User: An aspartate sits among hydrophobic side chains on a helix of my target, a LuxR-family two-component transcriptional regulator from Rhodospirillaceae. How does my nanobody meet that patch?

Target: MRVLLADDHSIIRNALKFILQDLEAEVTFEEAREYPSLEDRLAAEGPPLDMVVMDLQMPGYEGLAQIRRIVERAAPTPIAVFSMMEAVEDMRAVLRQGVRAFIPKSTDEALIGTLLKLVAGGGTYVPAQVSGISDCRFPPPLKVVLATDIRTIGEDFDDNPRLSDLTRRQREVLALMSQGLSNLEIGNRLGLNLSTVKTHVTGILKALDAGNRTQAVLMARGLDHG

Starting nanobody: QVQLVESGGGLVQPGRSLRLSCAASGYTISTYLMAWYRQAPGKQRELVASIFSNGLPGYADSVKGRFTISRDNGKNTVYLQMNSLKPEDTAVYYCNVYGTDYWGQGTQVTVSS

Advisor: Every structure and binding outcome here comes from computation, not experiment. Numbering is sequential along each chain, with no antibody scheme.

That aspartate, target D90, hydrogen-bonds to binder S53 in CDR2. Beside it, binder F52 rests against target Y61, L64, M85, D90 and V94. In CDR1, Y32 lies against target E89 and F138, and in CDR3, Y98 meets target L64 and A93. This design is our reference, and each step builds on the reference until a better design replaces it.

User: Does L33F make this nanobody a weaker binder of the target?

Advisor: No, predicted binding is about the same, so the reference stays. In CDR1, leucine only grazes target L64, D90 and A93, whereas phenylalanine sits snugly against them. The pose also shifts: binder F52 trades target L64 for target L56, binder L56 gains target M85, and binder Y102 leaves target F138. These gains and losses may cancel.

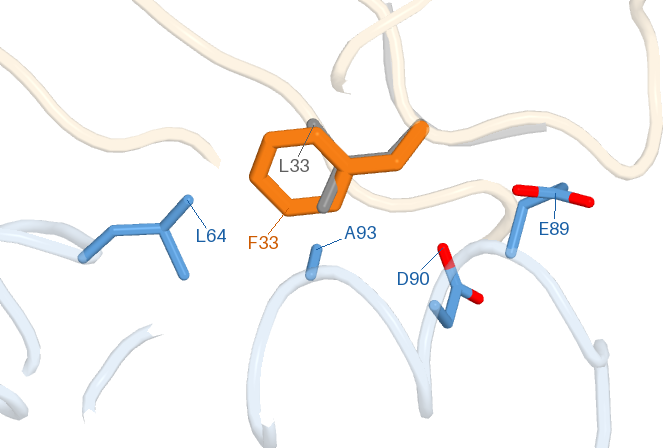
L33F near target L64, E89, D90 and A93, with the old side chain gray, the new one orange and target residues blue. In every panel, a dashed line is a polar contact in that particular model; the description keeps to bonds found in a majority of the models.

User: Does L33S/Y98R make it a better binder?

Advisor: No, it is predicted to be far worse. Binder L33 and Y98 both face target L64 and A93, and the variant has no reliable placement. Serine and charged arginine probably suit that nonpolar surface poorly, though this step cannot separate their effects.

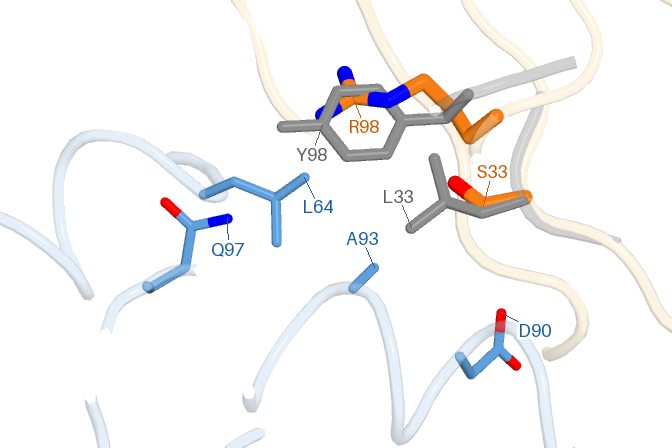
L33S/Y98R overlaid on the earlier pose, with target L64, D90, A93 and Q97.

User: Report the expected binding outcome of Y32H/L33F/P57G relative to the reference.

Advisor: Likely improved, and this becomes the reference. In CDR1, H32 keeps tyrosine's contact with target E89 but drops F138, while F33 presses against target L64 and A93. In CDR2, G57 only brushes target Y61, as proline does. Since L33F alone is neutral, the gain seems to need at least one of its companions, but the contacts don't reveal which.

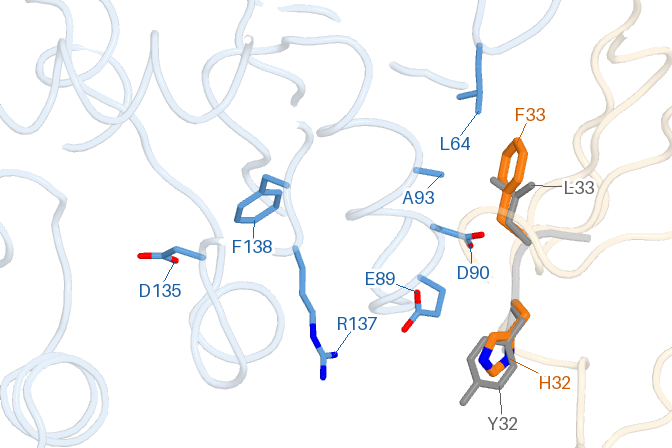
Y32H and L33F with target L64, E89, D90, A93 and F138.

User: Would F33M/L56Q/G58V hurt how this binder sticks to the target?

Advisor: Yes, it's predicted to hurt badly, leaving no dependable bound model. Methionine replaces the ring against target L64 and A93. In CDR2, glutamine puts a polar group where leucine covers target Q57, Y61 and M85, and valine adds bulk beside target Y61, E62 and G63. Any of these could contribute.

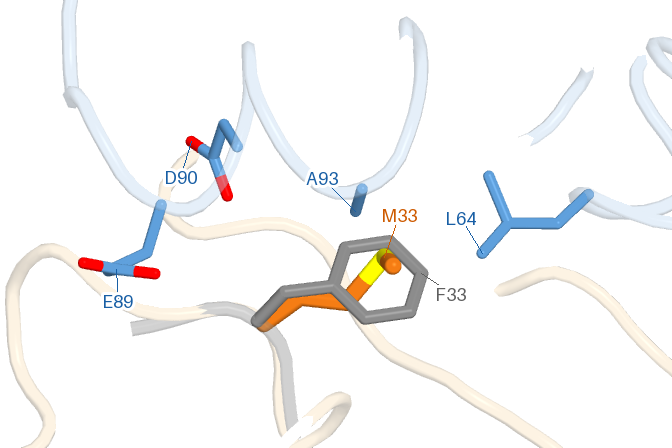
F33M overlaid on the earlier pose, with target L64, E89, D90 and A93.

User: Can you tell me how binding shifts, if at all, with G58S?

Advisor: Predicted binding shifts sharply downward. Binder G58 only skims the target loop at Y61, E62 and G63, yet with serine the binding mode becomes uncertain. There may be no room for a side chain, or CDR2 may need a backbone shape that glycine allows.

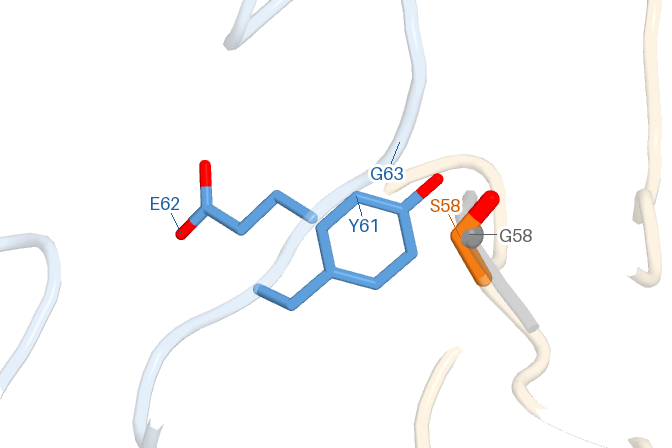
G58S beside target Y61, E62 and G63.

User: Does F52P/Y98F make it a weaker binder?

Advisor: Yes, much weaker in the prediction, with no clear docking arrangement. Proline removes the CDR2 ring lying across target L56, Y61, M85, D90 and V94, and constrains the backbone. Phenylalanine lacks the hydroxyl of binder Y98, which in the reference hydrogen-bonds to target Q97. Either loss could matter.

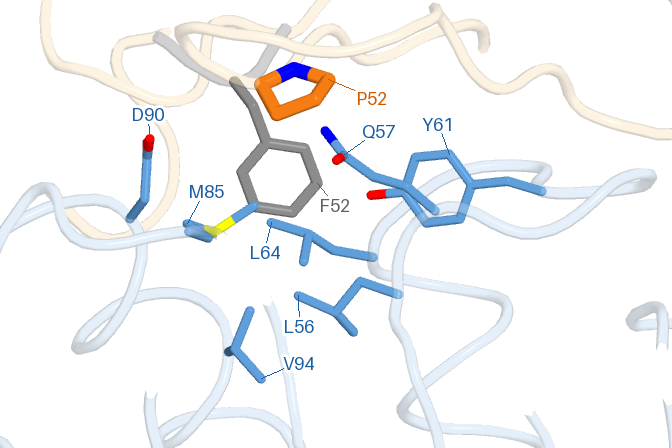
F52P with target L56, Y61, M85, D90 and V94.

User: Does Y27T/G99V make it a better binder?

Advisor: Yes, it is predicted to, and both substitutions enter the reference. In CDR3, G99 has only a light contact with target R96, whereas valine rests on target E89 and R92 and makes a backbone hydrogen bond to R96. Binder F33 gains packing and a backbone hydrogen bond with target E89, and binder Y98 gains a backbone hydrogen bond to target R96. Position 27 in CDR1 has no stable contact before or after, so G99V is the likelier cause, although it is not isolated.

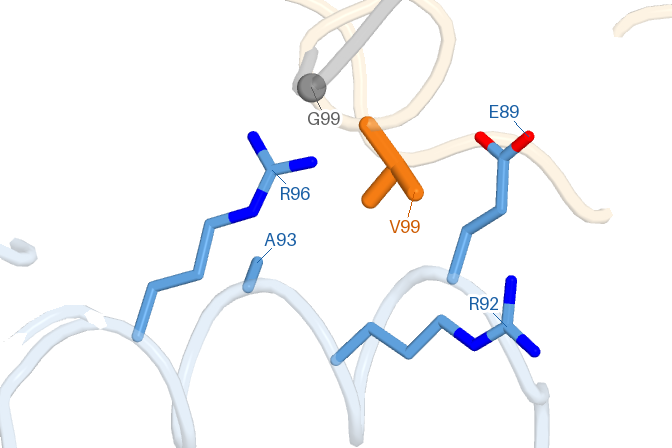
G99V with target E89, R92, A93 and R96, the old binder overlaid on the new pose.

User: Report the expected outcome of V99I relative to the reference.

Advisor: Likely improved, so I99 is carried into the reference. Isoleucine keeps valine's contacts, including the backbone hydrogen bond, and adds packing against target A93 and R96. Glutamate and arginine have nonpolar stems beneath their charged tips, and the extra carbon plausibly covers this helix surface more fully.

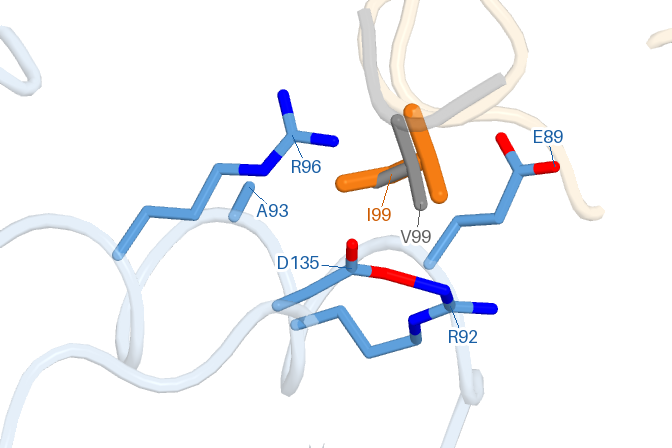
V99I with target E89, R92, A93 and R96.

User: Would Y59F/I99F hurt how it sticks?

Advisor: Yes, it's predicted to hurt a great deal. In CDR2, F59 preserves tyrosine's backbone-to-backbone hydrogen bond with target E62. F99, however, retains only packing against target R96, and binder H32 and F33 lose their hydrogen bonds to target E89. This suggests the ring fits poorly in isoleucine's place, though a cost from Y59F cannot be excluded.

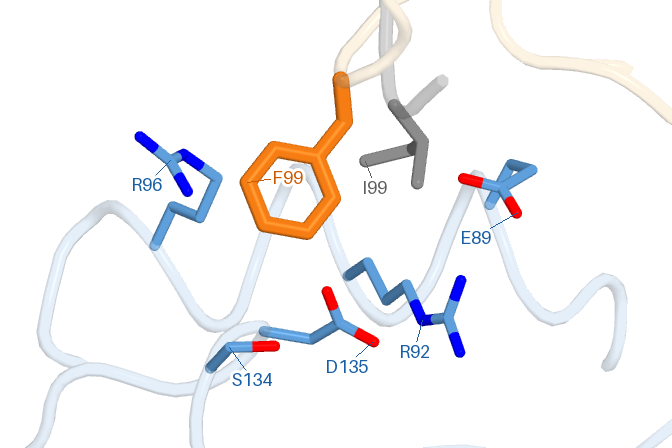
I99F with target E89, R92 and R96, the old binder overlaid on the new pose.

User: How does binding shift, if at all, with F52V/V97N?

Advisor: It is expected to shift far downward, and the complex has no trustworthy geometry. Valine is probably too short to span target L56, Y61, M85 and V94 as binder F52 does. Binder V97 hardly reaches target E89, but a polar asparagine there might unsettle CDR3 itself.

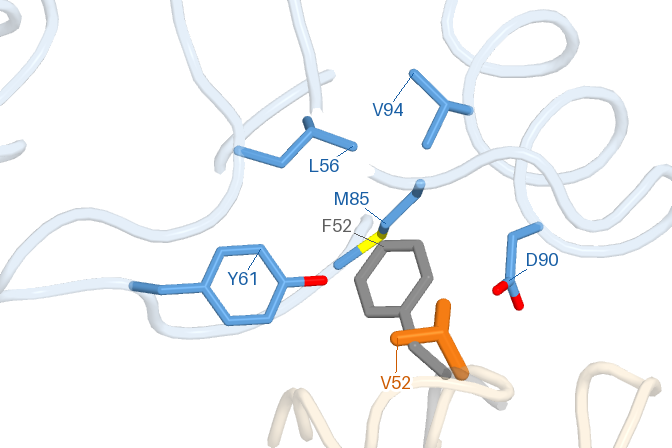
F52V overlaid on the earlier pose, with target L56, Y61, M85, D90 and V94.

User: Does F52M/I99G make it a weaker binder?

Advisor: Yes, it is modelled as far weaker and cannot be placed with confidence. Methionine is hydrophobic but lacks the flat face that binder F52 offers near target Y61 and M85. Glycine strips away the side chain covering target E89, R92, A93 and R96. With both changed together, methionine's own effect stays unknown.

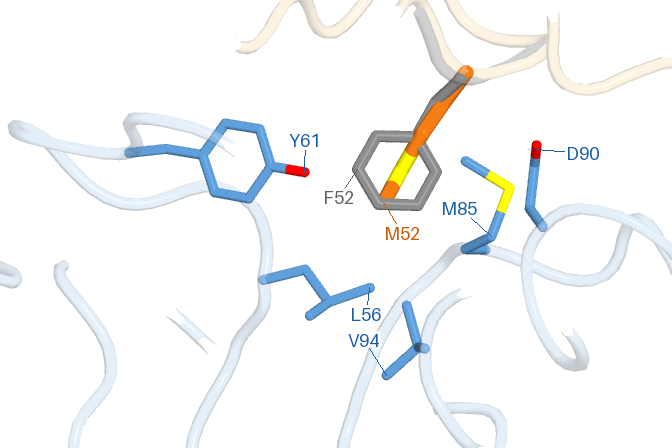
F52M with target L56, Y61, M85, D90 and V94.

User: Does Y98N/I99N make it a better binder?

Advisor: No, a worse one by prediction. Binder N98 touches target E89 but gives up tyrosine's contacts with L64, A93, R96 and Q97, while N99 merely grazes target R96. Binder H32 and F33 also lose their hydrogen bonds to target E89. Short polar amides seem unable to cover the helix as the larger side chains do.

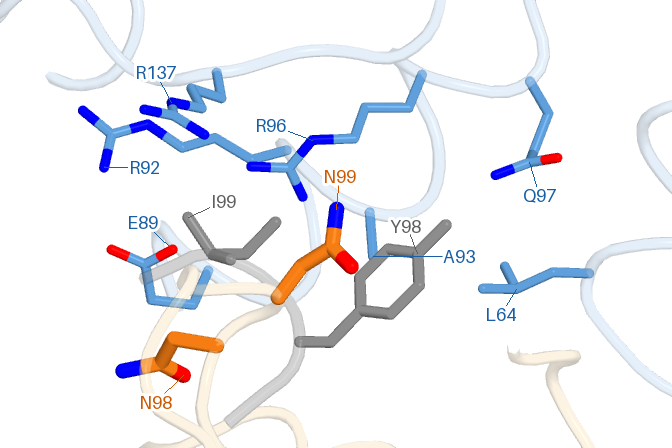
Y98N/I99N with target L64, E89, R92, A93, R96 and Q97.

User: Report the expected outcome of F33L relative to the reference.

Advisor: Likely impaired, and severely. Binder F33 lies against target L64, E89 and A93, with a backbone hydrogen bond to E89, whereas leucine makes only glancing contacts. Binder F52 also switches from target L56 back to target L64. The same two side chains perform alike in the starting design, so the ring's value apparently depends on the substitutions adopted around it.

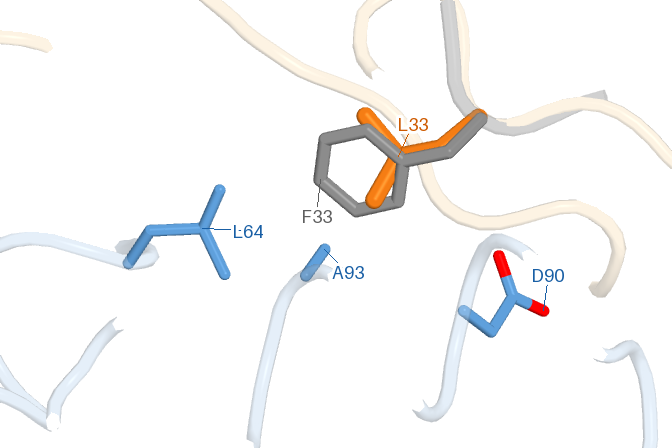
F33L with target L64, D90 and A93, the old binder overlaid on the new pose.

User: Would H32D/F52V/L56F hurt how it sticks?

Advisor: Yes, a large loss is predicted, with no convincing bound structure. Binder H32 hydrogen-bonds to target E89, which aspartate would probably repel. Valine again removes the broadly engaged ring at binder position 52, and phenylalanine may crowd target Q57, Y61 and M85 where leucine fits. Their individual shares are unresolved.

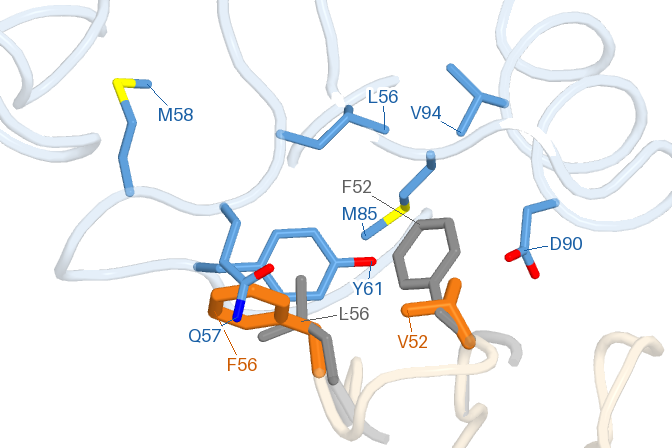
F52V and L56F overlaid on the earlier pose, with target L56, Q57, Y61, M85, D90 and V94.

User: Could you tell me how binding shifts, if at all, with Y98R?

Advisor: Computed binding shifts steeply downward, and no well-defined pose remains. Binder Y98 lies on target L64, A93 and R96 and hydrogen-bonds to R96 and Q97. Arginine removes the aromatic surface and brings a positive charge near target R96, both plausible penalties. Here the loss belongs to Y98R alone.

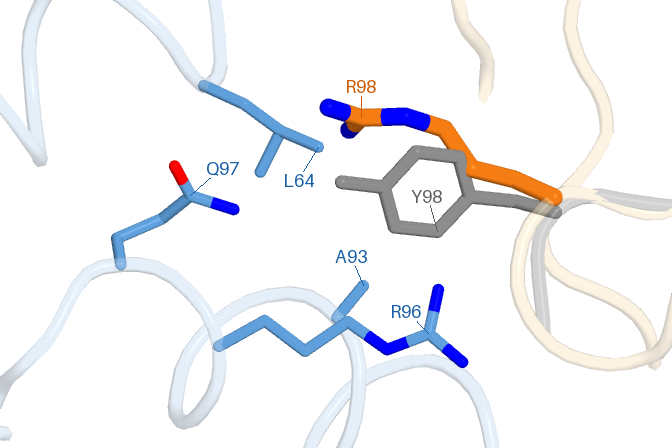
Y98R overlaid on the earlier pose, with target L64, A93, R96 and Q97.

User: Does S53K/I99L make it a weaker binder?

Advisor: Yes, predicted binding is much weaker, and the docking is uncertain. Lysine might seem a good partner for target D90, but binder S53 already bonds to it through backbone and side chain, and a long replacement may not fit. Leucine branches differently from isoleucine, which could spoil packing along target E89, R92, A93 and R96. Neither is tested alone.

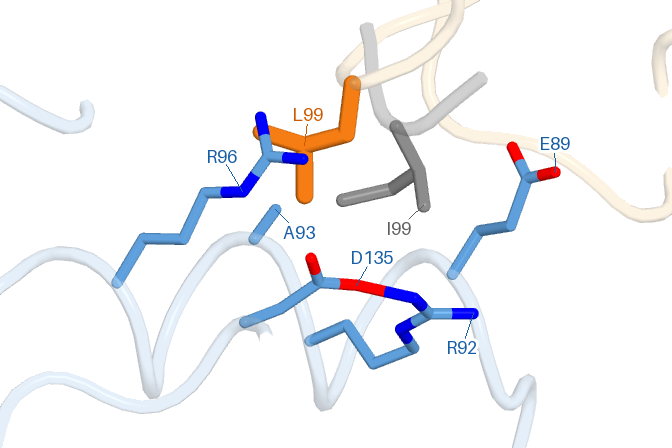
I99L overlaid on the earlier pose, with target E89, R92, A93 and R96.

User: Which design comes out best overall?

Advisor: The one carrying Y27T/Y32H/L33F/P57G/G99I. It is predicted to bind far better than the start, with a confidently modelled interface.

Its sequence: QVQLVESGGGLVQPGRSLRLSCAASGTTISTHFMAWYRQAPGKQRELVASIFSNGLGGYADSVKGRFTISRDNGKNTVYLQMNSLKPEDTAVYYCNVYITDYWGQGTQVTVSS

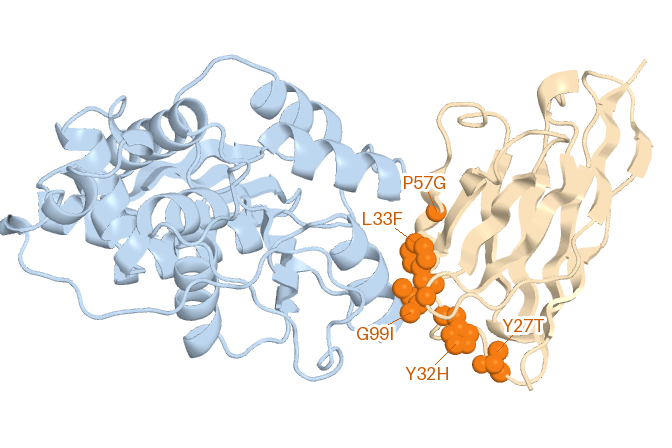
The whole final complex, with the target pale blue, the binder pale orange and side chains that differ from the start as orange spheres.

User: What does this target want from a binder?

Advisor: The predictions favor aromatic and branched hydrophobic side chains across the target helix from E89 to Q97 and the surface beside it. Binder F33 and Y98 share target L64 and A93, and binder I99 covers target E89, R92, A93 and R96. Single substitutions support each of these choices, as well as glycine at binder position 58.

They also favor keeping aromatic F52 and aliphatic L56 of the binder against target Y61 and M85, a small hydrogen-bonding S53 at target D90, and H32 at target E89, although that evidence comes from combined substitutions. At the edge, binder N54 bonds to target Q57, while the binder's Y59 backbone and K64 salt bridge hold target E62; the importance of these contacts is untested.

On the binder, the predictions argue against serine at 58, arginine at 98 and a return to leucine at 33. More tentatively, they discourage removing the ring at 52, placing an acid at 32 or a long side chain at 53, and making 99 tiny, polar or aromatic.